The target was a Swiss Army Knife 2H phosphoesterase domain-containing protein from Parachlamydiaceae bacterium.

Target sequence: MDSTSFQKAIDFAQEHLPLTGELVFKSDGYAYLKVDDRYIRSLFPMLGLQKEGFRVPPFFRTKNSPGAHISIFYAKEHIVPKEIGQTFHFNLKNIVIVNTSTGSSYAILKIESPELEKLREKYGLNPKPSGHDFHISLAKKTFSEHRHGHPHKFKTH

Starting binder: MDEWEEERFQRAASRLAEKIQEREGDPEAEEALREFLRVLRQIDKEDPSELAEKLERIDRKYFRQ

Structure prediction before any mutation:
Amino acid sequence: MDSTSFQKAIDFAQEHLPLTGELVFKSDGYAYLKVDDRYIRSLFPMLGLQKEGFRVPPFFRTKNSPGAHISIFYAKEHIVPKEIGQTFHFNLKNIVIVNTSTGSSYAILKIESPELEKLREKYGLNPKPSGHDFHISLAKKTFSEHRHGHPHKFKTH
Amino acid sequence: MDEWEEERFQRAASRLAEKIQEREGDPEAEEALREFLRVLRQIDKEDPSELAEKLERIDRKYFRQ
């Protein structure tokens, strides 16, 4: 892993990308902060991860996909925030690779936002979702035979 | 927008970034980096195919082969 490349991506975002986003609510109960798509489109190539099998996240560029975003309220939390459409500020922390139990890996940009923490607390929730930092997913690698080579791709429930 | 064209752009950008990083500290690589970052600042304003063409020009200008 090349921490110099990650730091260059962070420096680029600090200098050129908005440190803000707009709160969006989906009909399924999911709320997220929409951020500039350049957080994925511009940062991904700087990370040096394509040679390791990472791709831009699959939700990028489909109709109704959020694109670059930060999860704020999950559907299971049953929050309909009054702040829909409002702008929130955040600060950038660091980029890390996170591995899941299903064999997928994600590159995430951790962010910090007292405003988003206060928003969650206003609705009686843990200041950070599931006790973890807010973040922007920048890249995904799925390298599990059960996820990609499985012949029942469309039948998985 | 065409997801195939975005994928081509992402691959081209990643390859150019690798070349720049492999020669970190080299004056030509530092200049290539400045041009590369200028493209990345404004990618929302151009077609992915036009962006890929700009990246190819940067590659040829600084890393001729």

Every structure and every verdict on binding here came from prediction, not measurement.

The first step changed the binder from A to V at position 13 and R to L at position 41. Predicted affinity was far lower, so the starting design remained the baseline. Binder A13 had rested on target P45, and binder R41 on target F12 and H16. The variant could not be placed reliably, leaving the cause open.

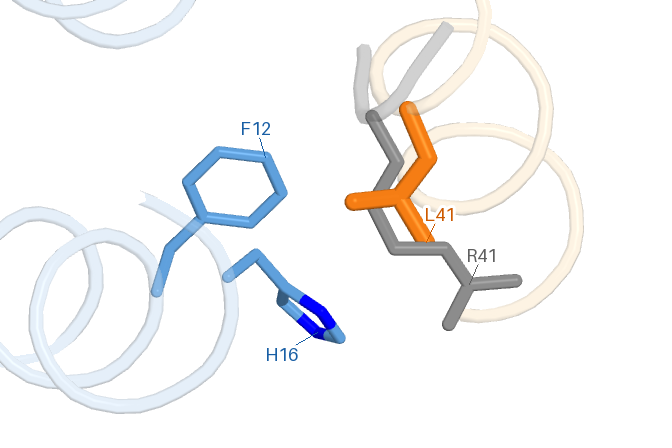
R to L at binder position 41, overlaid near target F12 and H16, with the old side chain gray, the new orange and target residues blue. These views use one predicted model apiece and draw its polar contacts as dashes; the discussion ignores those that don't recur across predictions.

Next came Q to D at position 10, S to L at position 14 and R to E at position 41. The modelled interaction got much weaker, with no dependable binding arrangement. Binder Q10 had hydrogen-bonded to the backbone of target R41, and binder S14 had touched target Q50. Aspartate is shorter than glutamine and lacks its hydrogen-bond donor, which may have contributed.

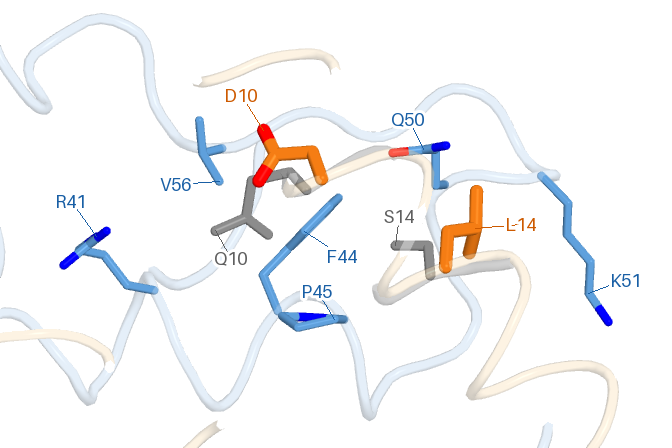
Q to D at position 10 and S to L at position 14, overlaid near target R41, Q50 and V56.

The third step combined E to Q at position 3, L to Y at position 33 and D to P at position 47. It was predicted to boost binding and became the baseline. Binder Q3 settled against target R61, binder Y33 grazed target K8 and M46, and binder P47 made no lasting contact. A salt bridge to target R55 and a hydrogen bond to target R38 disappeared, so the contacts did not readily explain the gain.

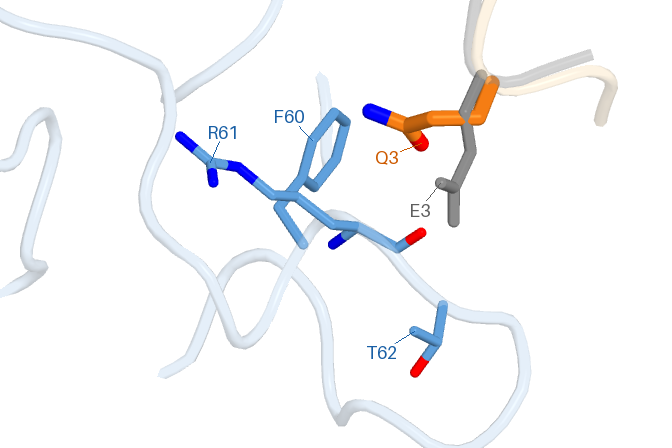
E to Q at position 3, beside target F60, R61 and T62.

With Q to E at position 10, I to R at position 43 and L to I at position 51, predicted affinity fell sharply. No trustworthy placement emerged. Binder I43 had lain against target R38 and R41, where another arginine might have been repelled, and glutamate at binder position 10 could not donate a hydrogen bond as glutamine could.

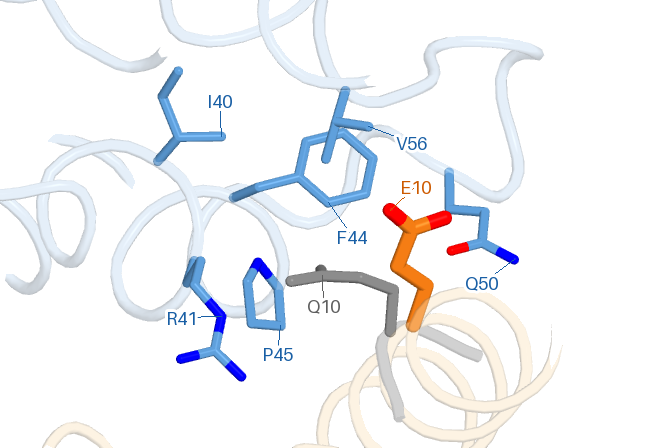
Q to E at position 10, overlaid near target R41, F44 and V56.

The fifth step made three substitutions: E to Q at position 6, R to V at position 41 and I to V at position 43. The modelled interaction got stronger, and all were kept. Binder Q6 traded a salt bridge with target R41 for a hydrogen bond, while binder V43 preserved the isoleucine's contacts. Binder V41 still met target F12 and H16, and its backbone regained the hydrogen bond to target R38. A compact hydrophobic group may have suited those rings, though its effect was not isolated.

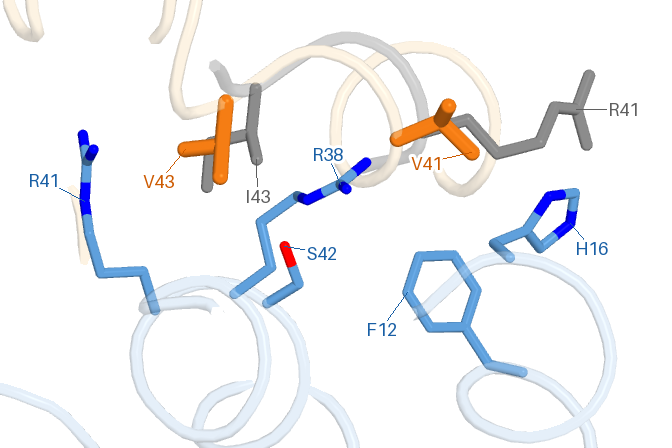
R to V at position 41 and I to V at position 43, with target F12, H16, R38 and R41.

Changing E to F at position 18, L to Y at position 40 and L to K at position 51 was predicted to diminish binding greatly. Binder L40 had nestled among target F12, S42 and M46. The binder now sat differently, its Y40 against target F25, S27 and V80, perhaps because the ring did not fit the leucine's space.

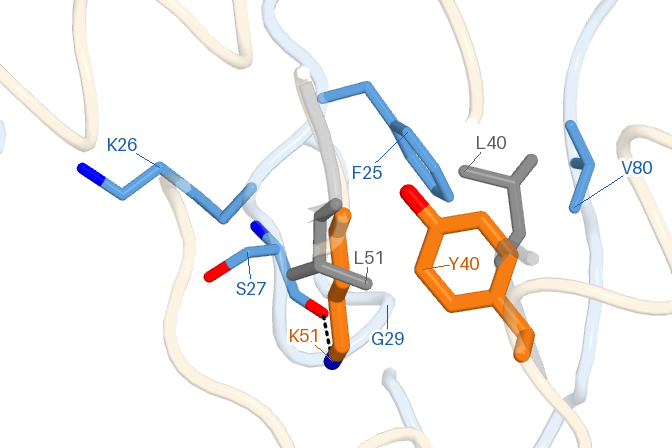
L to Y at position 40 and L to K at position 51, overlaid near target F25, S27 and V80.

The seventh step, Q to E at position 3 and Q to F at position 10, left predicted affinity about level and was not kept. Binder position 3 had no stable contact either way. Binder F10 lay against target R41, F44, P45 and V56, and this broader packing may have offset the glutamine's lost hydrogen bond.

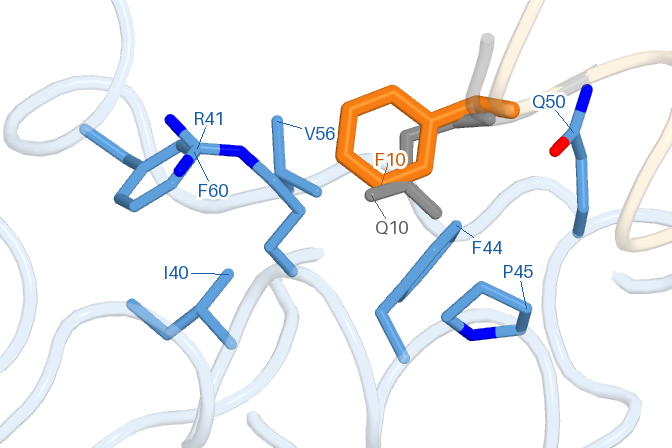
Q to F at position 10, among target R41, F44, P45 and V56.

After L to R at position 37 and L to N at position 40, the modelled interaction got far weaker. Both leucines had covered target F12 and M46, whereas their polar replacements met target V80 in a different arrangement. The original patch probably needed hydrophobic partners to hold the binder there.

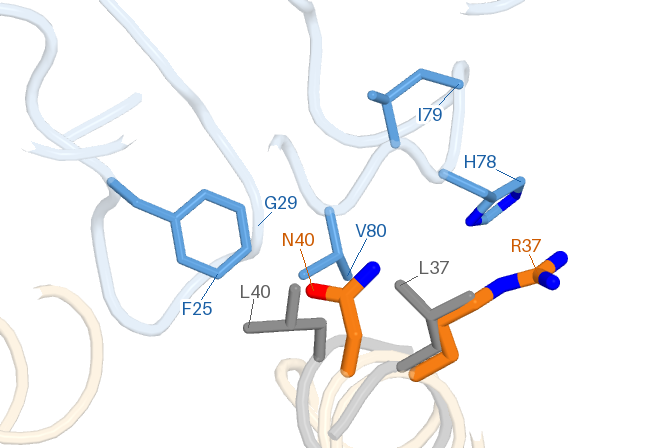
L to R at position 37 and L to N at position 40, overlaid near target F25 and V80.

The ninth step paired S to D at position 14 with V to I at position 41. Predicted affinity was much lower, and the binder's location became uncertain. Aspartate might have put an unwelcome charge beside target Q50, or isoleucine might have crowded target F12 and H16, but the two effects could not be separated.

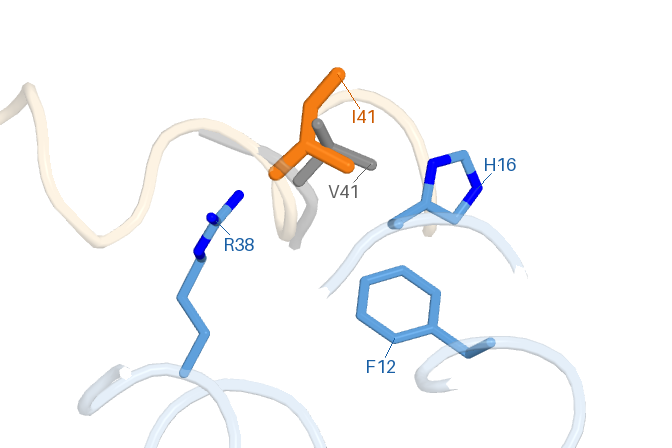
V to I at position 41, overlaid near target F12, H16 and R38.

Then came Q to Y at position 10, E to D at position 18 and L to F at position 51. Modelled binding hardly changed, and the baseline stood. Like phenylalanine, binder Y10 exchanged a hydrogen bond for wider packing. Binder D18 formed a salt bridge with target K51, while binder F51 had no consistent partner. Added contacts thus did not guarantee a gain.

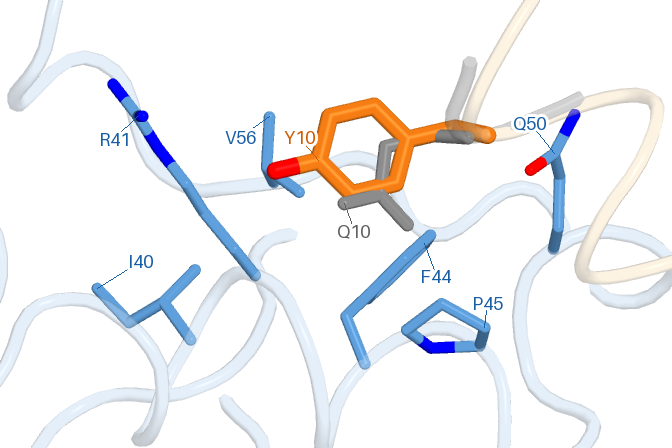
Q to Y at position 10, among target R41, F44, P45 and V56.

The eleventh step introduced S to E at position 14, V to Y at position 41 and P to A at position 48. Predicted affinity dropped steeply. The binder shifted, its E14 leaving target Q50 for a spot near the like-charged target E22, and its Y41 meeting target H78. Either larger side chain may have been hard to accommodate at the original site.

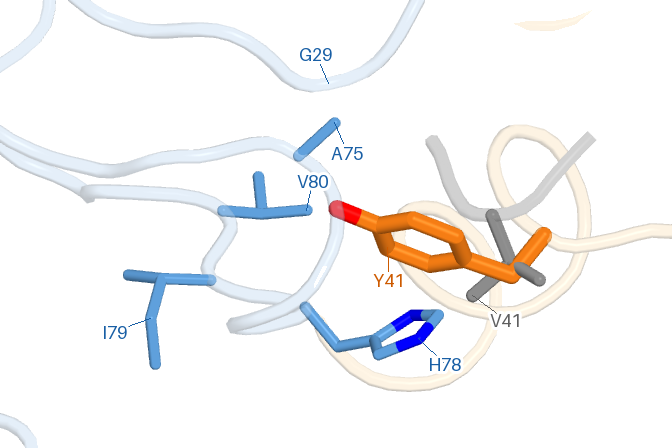
V to Y at position 41, overlaid near target H78, I79 and V80.

Substituting Q to I at position 3, F to Y at position 36 and L to R at position 37 made the modelled interaction weaker. The first two positions had little contact before or after. Binder R37 kept target F12 and gained a salt bridge to target E15 and a hydrogen bond to target H16, but lost target M46. Although binder Y33 now leaned on that methionine, the polar links apparently did not replace the leucine's hydrophobic cover.

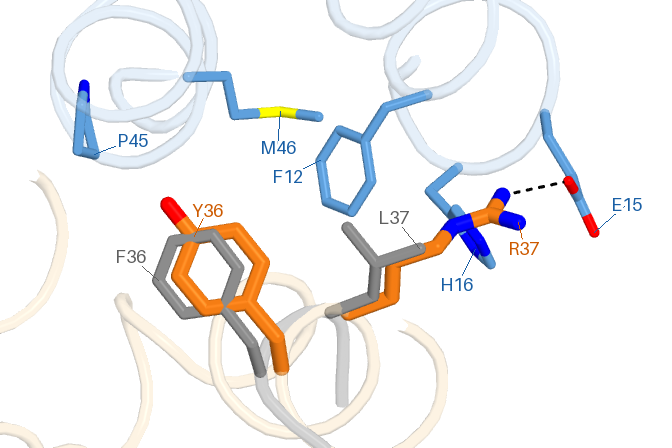
L to R at position 37 and F to Y at position 36, with target F12, E15, H16 and M46.

The thirteenth step changed F to Y at position 9 and A to M at position 17. Predicted affinity was higher, and both joined the baseline. The old residues had only brushed the target. Binder Y9, with its added hydroxyl, hydrogen-bonded to the backbone of target R41, and the longer binder M17 reached target P45 and M46. Binder Y33 also closed onto target M46. Either substitution, or both, could have supplied the gain.

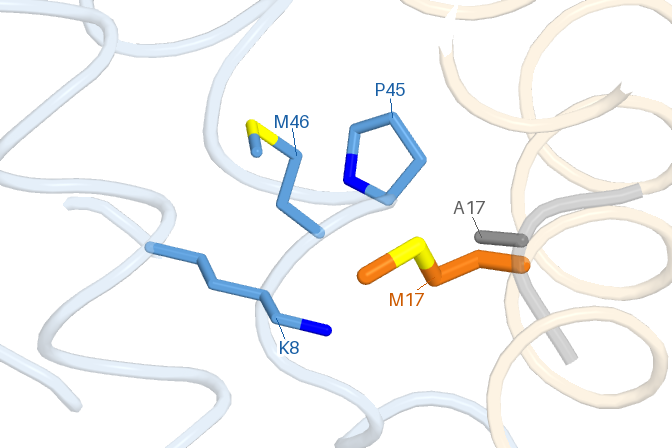
A to M at position 17, beside target K8, P45 and M46.

Together, Q to L at position 3, Y to R at position 9 and P to A at position 48 were predicted to diminish binding. Binder R9 lost the tyrosine's hydrogen bond and put positive charge near target R41. Binder Q10 and V43 also lost their hydrogen bonds to that arginine, and binder E24 its salt bridge to target K8. Repulsion may have unsettled the region, despite a new salt bridge from binder D44 to target R41.

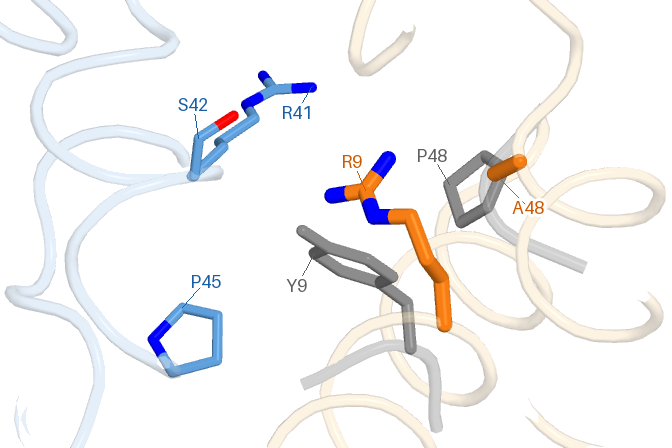
Y to R at position 9 and P to A at position 48, with target R41, S42 and P45.

The fifteenth step tried W to E at position 4, S to R at position 14 and V to W at position 41. The modelled interaction got much weaker, with no credible placement. Binder W4 had made no lasting contact, so added bulk against target Q50, or against target F12 and H16, seemed the likelier cause.

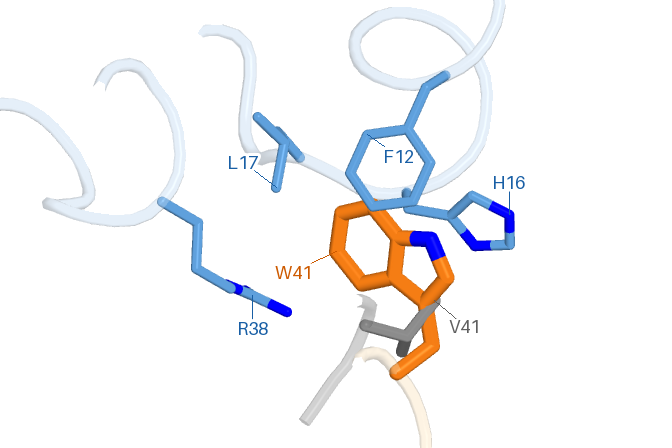
V to W at position 41, overlaid near target F12, H16 and R38.

With S to R at position 14 and Y to F at position 33, predicted affinity was far lower. The binder could not be positioned with confidence. Its S14 had hydrogen-bonded to target Q50, and its Y33 had rested on target M46. Since phenylalanine retained the ring, suspicion fell mainly on the arginine.

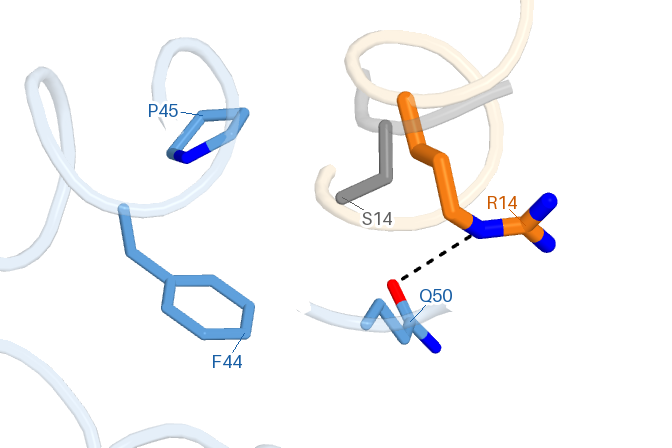
S to R at position 14, near target F44, P45 and Q50.

The best design came from the thirteenth step and also carried the substitutions of the third and fifth. Its predicted affinity was far higher than at the start, and its interface was modelled with confidence.

Final binder: MDQWEQERYQRAASRLMEKIQEREGDPEAEEAYREFLRVLVQVDKEPPSELAEKLERIDRKYFRQ

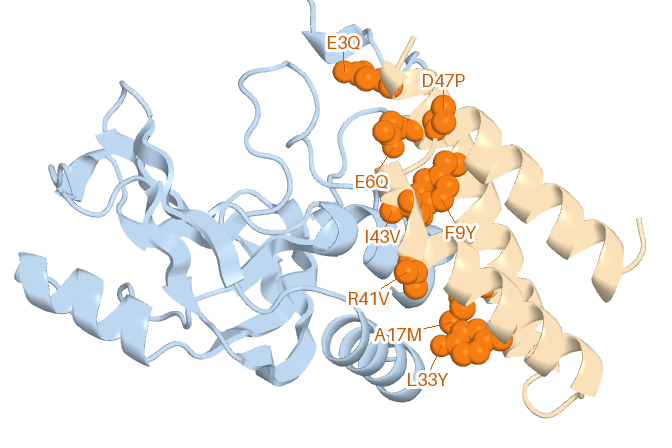
The whole final complex, with the target pale blue, the binder pale orange and side chains that differ from the start as orange spheres.

The predictions favored hydrophobic cover over target F12, H16, P45 and M46, supplied by binder A13, M17, Y33, L37, L40 and V41. They also favored hydrogen bonds around target R38, R41 and S42, made by binder Y9 and Q10 and the backbone of binder L40, V41 and V43. Binder position 10 tolerated an aromatic ring, while position 14 did best as a small, neutral serine beside target Q50. Binder Q21 and E24 added polar links to target S5 and K8.

The predictions disfavored designs with arginine at binder position 9, 37 or 43, an acid at 10, anything larger than serine at 14, or tyrosine or asparagine at 40. At position 41, only valine and arginine appeared in designs that fared well. Because substitutions always came in groups, each of these preferences remained an inference.